# Fitting a nanobody to a C39 peptidase

A binder for this site has to satisfy several kinds of chemistry at once. The target, a C39-family peptidase from Budvicia aquatica, offers greasy leucines on its strands, positively charged arginines nearby, and exposed backbone where a helix runs into a loop. Covering the leucines can be rewarding, but any polar group buried along the way needs a partner.

Target sequence: MALRYKPPPSTCGPASLATILARYGSTETEADIAVQAYSSSRGTENWYLARYAQRLGYQYHFLTETDIAKVPTPSIIGVNVNRLNRAGNPSRAGHFITLLDSRDGYHLIADSLSGLHRLTAEEFEQKYRYRGFVLHIMKAEG

Starting nanobody: DVQLQASGGGSVQAGGSLRLSCVASQNIDNLLFMGWYRQVPGSQRERVALIEFDRTEYAGSVEGRFTISRDNAKNSIYLQMNNLKPEDSAVYYCRAYVIHSYWGQGTQVTVSS

Backbone model:
């Protein structure tokens, strides 16, 4: 891994949105989104992310989809990272990541904590517990 | 941080060709995407080409005339610009993205009638 960046924990929502918007050609930064979505040390409310994306001219759709292969892309998805806490128990901390693409047996994931990953379904399940939350971001039509 | 150095701009007559280069200071294999943007004074930067793993995308105004490519051994991407038109005149910036954007310094392309 030649390049890796970890923003402060309070910015995983804005980082996830920034990745989608950048893929759509936007020059909006994670920092801009964090300010405009009212991010704090306690996190960012997902509907504030969607509202800001809408103000920028994008469309959004919240949905619940338990089968990651059926999740429309690109989307912000909710996960728990599969790791043990200091007590040796599974972590229950929530996290947002970007699902950029699902094809050819792989999921393309951007994660503000660990970088870019191209994961098989098995690798994804080893790294994350997917929670079913989806925020799908789309360019405005015409 | 990723440092990007753009080059290859210049002046050509309409119908001519130029090849832009963008060299990264780090291995580009681990980037989400790279791309080329262009900007004329008074306007926002606009994306003209994207390369993301094995796929490319182009703005409609340049499709069929511009080709983005990458050379991982040289940590570089390129923009081959053919059949250039005066409206292609701009400063061209390369971009690399992982979790944040990194931009090159820009290279001027001027196309004369």
């Amino acid at each position: 891994m030649a390049l890796r960046y970890k923003p402060p924990p309070s910015t995983c929502g804005p980082a996830s949105l920034a990745t989608i918007l950048a893929r759509y050609g936007s020059t909006e930064t994670e920092a801009d989104i964090a300010v405009q979505a009212y991010s704090s040390s306690r996190g960012t409310e997902n509907w504030y992310l969607a509202r800001y994306a809408q103000r920028l001219g994008y469309q959004y759709h919240f949905l619940t989809e338990t089968d990651i292969a059926k999740v429309p892309t690109p989307s912000i998805i909710g996960v728990n990272v599969n790791r043990l806490n200091r007590a040796g128990n599974p972590s229950r901390a929530g996290h947002f990541i970007t699902l950029l693409d699902s094809r050819d047996g792989y999921h393309l994931i951007a994660d503000s904590l660990s970088g870019l990953h191209r994961l098989t379904a098995e690798e994804f399940e080893q790294k994350y517990r997917y929670r079913g939350f989806v925020l799908h971001i789309m360019k405005a039509e015409g | 941080d990723v440092q990007l150095q753009a080059s290859g701009g210049g002046s050509v007559q309409a119908g001519g060709s130029l090849r832009l280069s963008c060299v990264a200071s780090q291995n580009i294999d681990n980037l989400l995407f790279m791309g080329w943007y262009r900007q004329v004074p008074g306007s926002q930067r606009e994306r003209v080409a994207l390369i993301e793993f094995d796929r490319t995308e182009y703005a409609g105004s340049v499709e069929g005339r511009f080709t983005i490519s990458r050379d991982n051994a040289k940590n570089s991407i390129y923009l081959q610009m053919n059949n250039l038109k005066p409206e292609d005149s701009a400063v061209y910036y390369c971009r690399a993205y992982v979790i944040h954007s990194y931009w090159g310094q820009g290279t001027q392309v001027t196309v004369s009638s």

Every structure and outcome here was computed, and none was measured. Residues are numbered sequentially along each chain, without an antibody numbering scheme. All mutations were in the binder, and each round began from the working design, the best one so far.

## 1. E52T, R95Q, Y97V and I99R

The binder's E52 formed a salt bridge with target R23. In CDR3, R95 hydrogen-bonded to the target's S26 backbone, Y97 to A18 and T19, and I99 rested against Y5 and S112. The predicted bottom line was far poorer binding. No reliable complex emerged, perhaps because so many interactions were disturbed together.

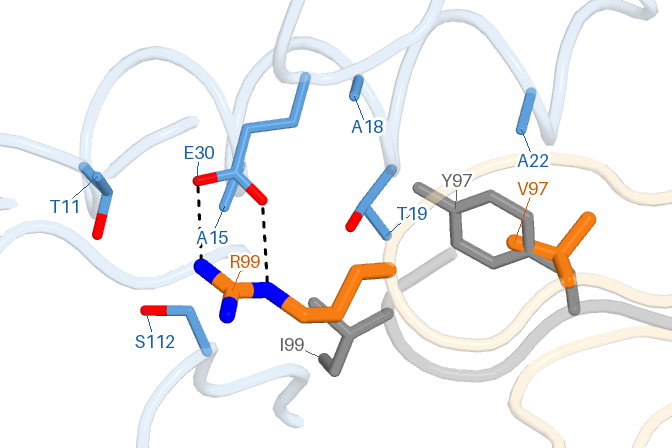
I99R and Y97V near target T19, A22 and S112, with old side chains gray, new ones orange and target residues blue. Only one of the repeated predictions is pictured each time, with dashes for its possible hydrogen bonds; the text counts only contacts that most of the models share.

## 2. N27E, L31R, E52W and R95L

In CDR1, N27 had no lasting contact and L31 grazed target L116, while E52 and R95 held target R23 and S26. Next to the working design, this variant was predicted to bind far worse. Its placement was uncertain. Tryptophan cannot replace a salt bridge, nor leucine a side-chain hydrogen bond, but no single mutation could be blamed.

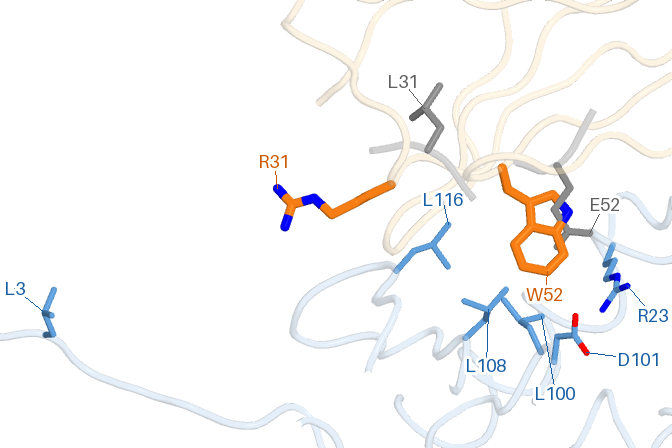
E52W and L31R near target R23, L108 and L116.

## 3. Q26W and N30D

In CDR1, Q26 lay against target L3, and N30 brushed L3 and L116. Following these mutations, the binder was expected to bind more tightly, and both were carried forward. Neither new residue touched the target consistently, so the contacts did not explain the gain.

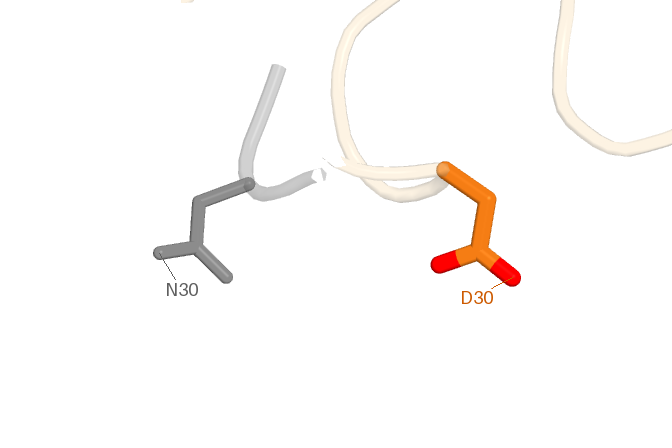
N30D, with the old binder laid onto the new pose and no target residue close enough to draw.

## 4. E52N and V98K

E52 in CDR2 paired with target R23, and V98 in CDR3 skimmed L116. In this variant, the modelled hold on the target was far weaker, and no dependable pose was found. Losing the negative charge opposite R23 or bringing a positive one near a leucine could each have been costly.

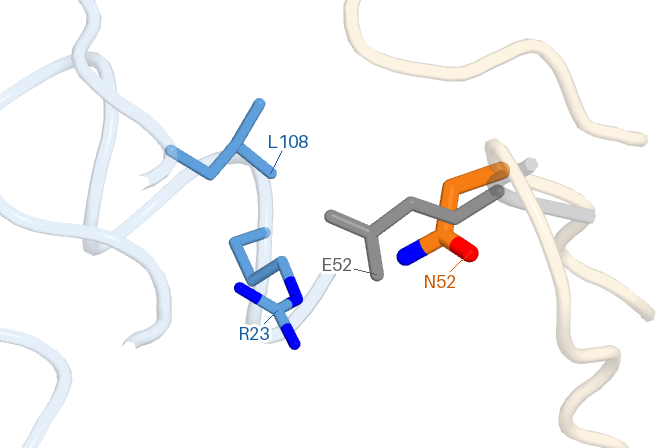
E52N beside target R23 and L108.

## 5. L31Y, E52D, R95T and H100Y

L31 lightly met target L116, and H100 lightly met S10 and E30. E52 and R95 still engaged target R23 and S26. Given these mutations, predicted binding dropped sharply, and the binder could not be placed with confidence. Aspartate keeps glutamate's charge with less reach, but the accompanying changes obscured whether that mattered.

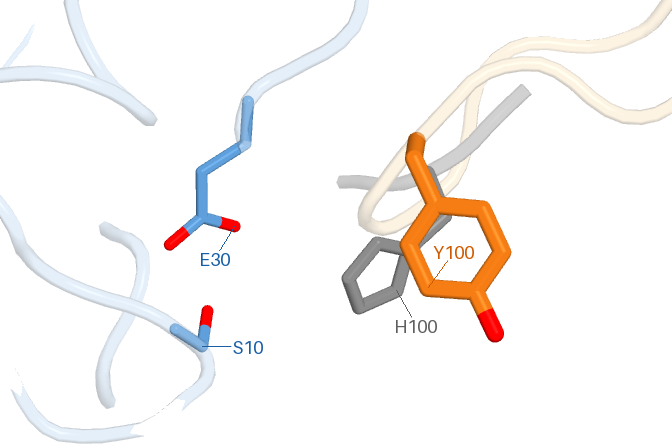
H100Y near target S10 and E30, with the variant laid onto the earlier pose.

## 6. W26Q, L31F, V98T and H100R

W26 had no stable contact, L31 and V98 grazed target L116, and H100 grazed S10 and E30. The bottom line was improved predicted binding. All were kept, restoring the original Q26.

Of the new residues, only T98 settled against the target, at L116. Threonine's methyl group may suit that leucine while its hydroxyl tolerates water, though the gain belonged to the whole set.

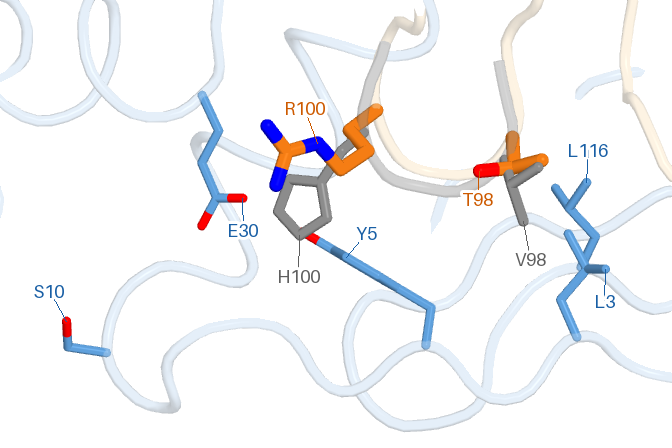
V98T and H100R near target L3, S10, E30 and L116.

## 7. T98D

T98 rested on target L116. Compared with the working design, the variant was predicted to bind worse. D98 made no lasting contact, and binder I99 lost touch with target G115. A carboxylate probably preferred water to the leucine, unsettling this part of CDR3.

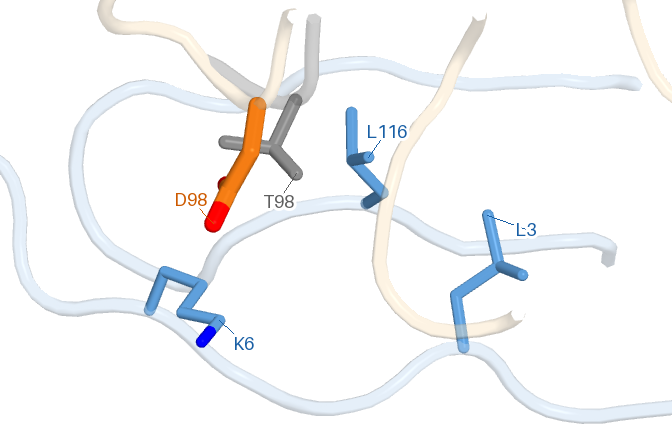
T98D near target L3, K6 and L116.

## 8. F53L and T98V

F53 in CDR2 had initially touched target L108 and L116 but by now had no steady partner, while T98 lay on L116. Following these mutations, the binder was expected to bind far less tightly.

L53 found no partner, V98 met target L3 instead of L116, and binder Y102 gained a hydrogen bond to target Y5. CDR3 may have shifted unfavorably, but the two mutations' effects could not be separated.

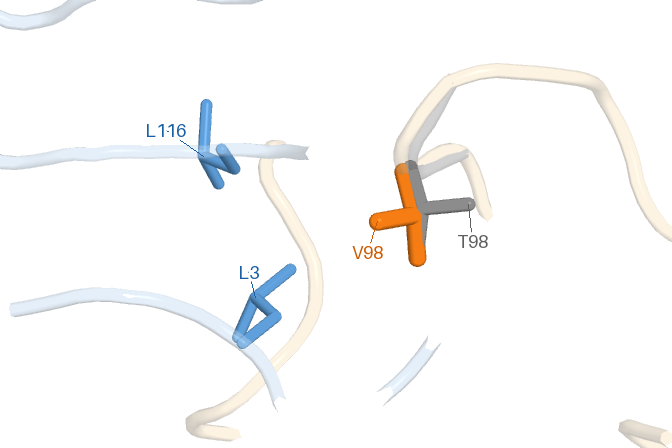
T98V near target L3 and L116.

## 9. R95K

R95 lay against target A22 and hydrogen-bonded to the S26 backbone. In the R95K variant, the predicted hold was far weaker. Lysine only brushed those residues, and framework Y37 lost its hydrogen bond to the target's G25 backbone. Since the charge was preserved, arginine's reach and flat, hydrogen-bonding guanidinium group were probably what mattered.

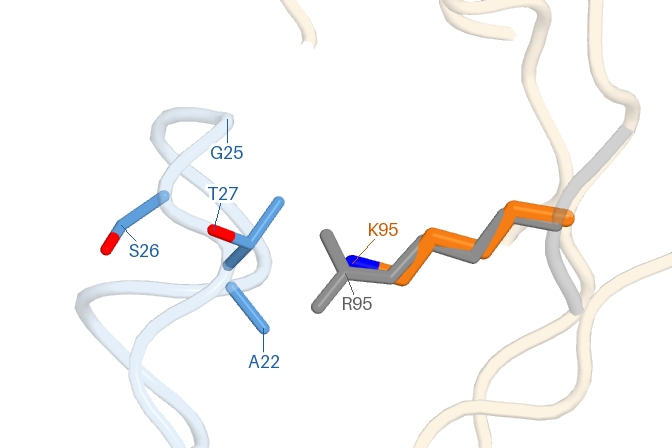
R95K beside target A22, G25, S26 and T27.

## 10. R95H

The working design retained R95, with its contacts to target A22 and S26. Given histidine there, computed binding dropped. H95 had no steady contact, and binder I99 left target G115. Binder R47 gained a hydrogen bond to the A22 backbone but approached the like-charged R23, which binder L50 now touched. Histidine was probably too short to reach S26, although the contacts did not explain why it cost less than lysine.

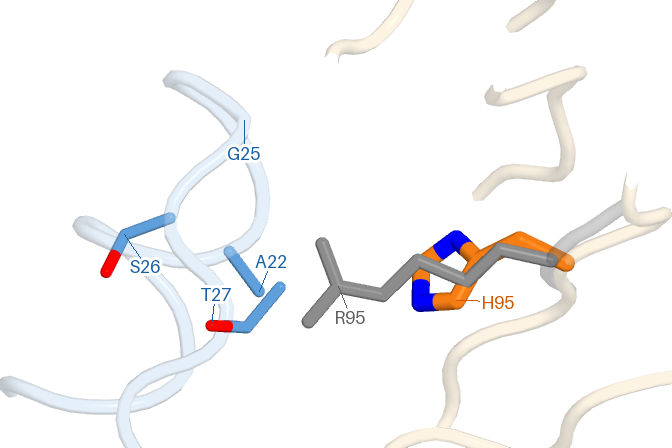
R95H beside target A22, G25, S26 and T27.

## 11. Y97T

Y97 covered target T19 and A22 and hydrogen-bonded to both the side chain and backbone of T19. The predicted bottom line was poorer binding. T97 merely skimmed A22, binder Y37 lost its bond to G25, and binder R47 and L50 made the same new contacts as in round 10. Threonine kept a hydroxyl but apparently needed the ring to deliver it and cover the helix.

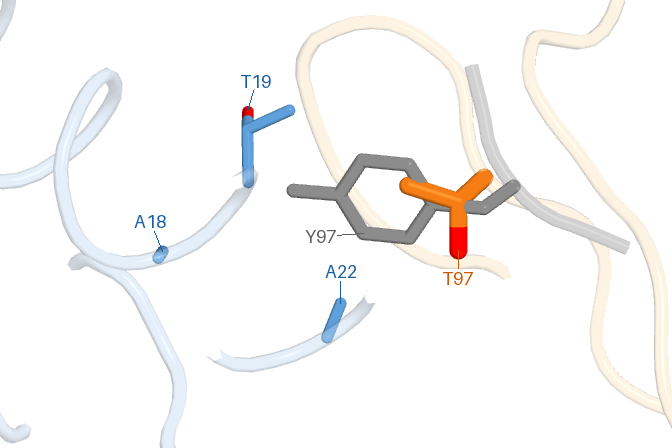
Y97T beside target A18, T19 and A22.

## 12. Q26V and L32F

In CDR1, Q26 had no regular partner, while L32 nestled against target L100 and L116. Next to the working design, this variant was predicted to bind worse. V26 stayed clear of the target, and F32 traded L100 for T19, A110 and G115 while keeping L116. The larger ring may have fitted the leucine patch less well despite touching more residues, though Q26V could have contributed.

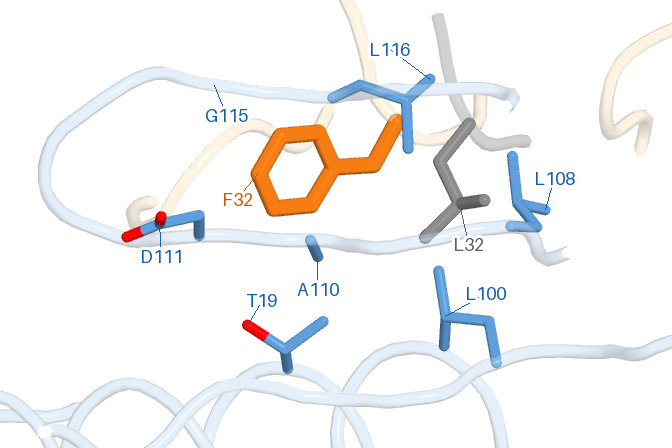
L32F among target T19, L100, A110, G115 and L116.

## 13. I99V

I99 in CDR3 touched target A110, S112 and G115. Following I99V, the binder was expected to bind about as tightly, and isoleucine stayed. Valine kept A110 and G115 but lost S112, suggesting that the extra carbon contributed little.

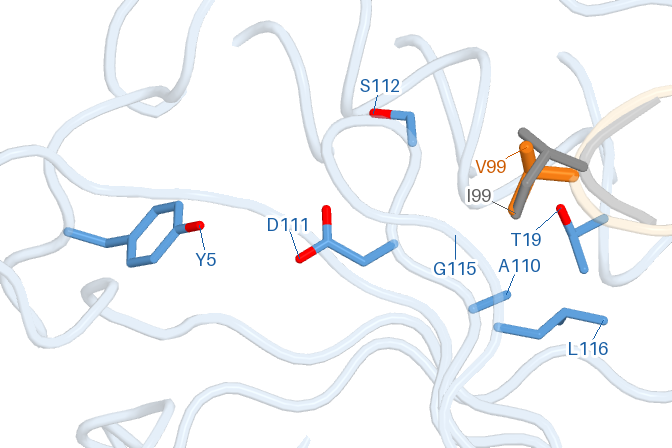
I99V near target A110, S112 and G115.

## 14. F53K

F53 still lacked a consistent target contact. In the F53K variant, the predicted hold was stronger, and lysine was carried forward. K53 also had no steady partner, so direct contacts offered no explanation. An exposed position may simply have favored a water-friendly side chain over phenylalanine or leucine.

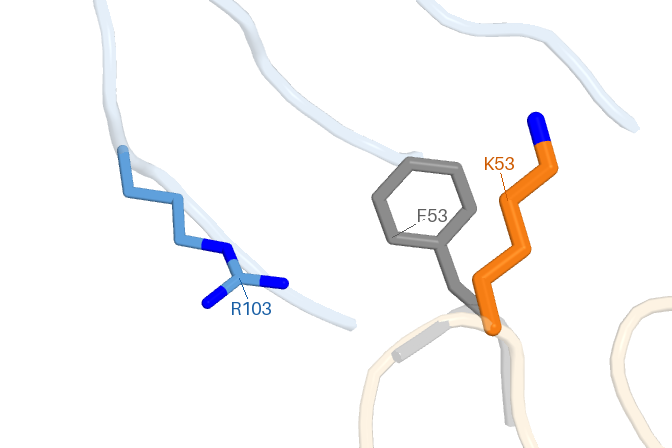
F53K near target R103.

## 15. L32T, E52D, R95K and Y97G

L32 touched target L100 and L116, E52 paired with R23, R95 bonded to S26, and Y97 bonded to T19. Given these mutations, predicted binding fell steeply, with no trustworthy pose. R95K alone had already been very damaging, and removing the tyrosine side chain probably added to the harm.

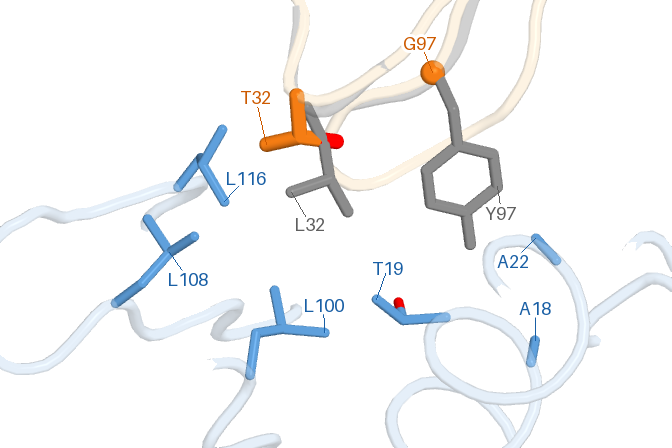
L32T and Y97G near target T19, A22, L100 and L116, with the variant laid onto the earlier pose.

## 16. R55N

R55 in CDR2 sat close to target R23, another positive charge. The bottom line was essentially unaffected predicted binding, so arginine remained. N55 grazed R23, binder E57 formed a salt bridge with it, and E52 pressed closer, but binder R47 also approached. One repulsion may have replaced another.

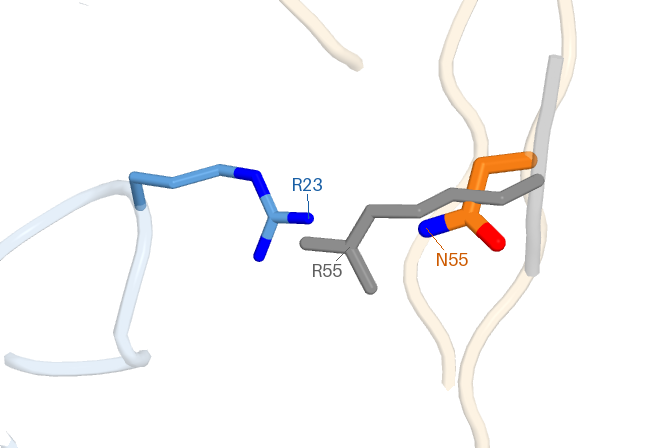
R55N beside target R23.

## What this target wants

The best design came from round 14 and carried N30D, L31F, F53K, V98T and H100R. It was predicted to bind far better than the starting nanobody, with a confidently modelled interface.

Final nanobody: DVQLQASGGGSVQAGGSLRLSCVASQNIDDFLFMGWYRQVPGSQRERVALIEKDRTEYAGSVEGRFTISRDNAKNSIYLQMNNLKPEDSAVYYCRAYTIRSYWGQGTQVTVSS

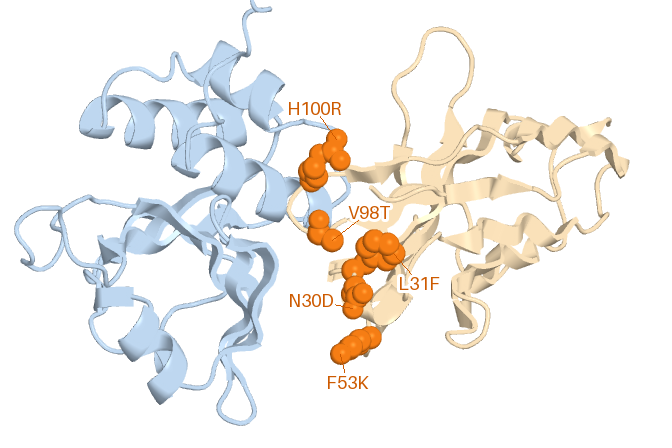
The final complex, with the target pale blue, the binder pale orange and side chains that differ from the start as orange spheres.

The predictions favored keeping the binder's grip on the target's helix and following loop. Single mutations gave the clearest support to arginine at 95, reaching the S26 backbone, and tyrosine at 97, covering and bonding to T19. Binder F33 lay against A22 and R23, while framework Y37, R47 and W103 met the stretch from R23 to T27.

The target's arginines were paired with acids, binder E52 with R23 and D54 with R103. Every variant that replaced E52 lost a reliable pose, although none changed it alone.

On the target's strands, the predictions favored modest side chains: leucine at binder position 32 against L100 and L116, threonine at 98, and isoleucine or valine at 99. Lysine was preferred at 53, which had no steady contact. They argued against shortening 95 or 97, putting an acid at 98, and replacing several central residues at once.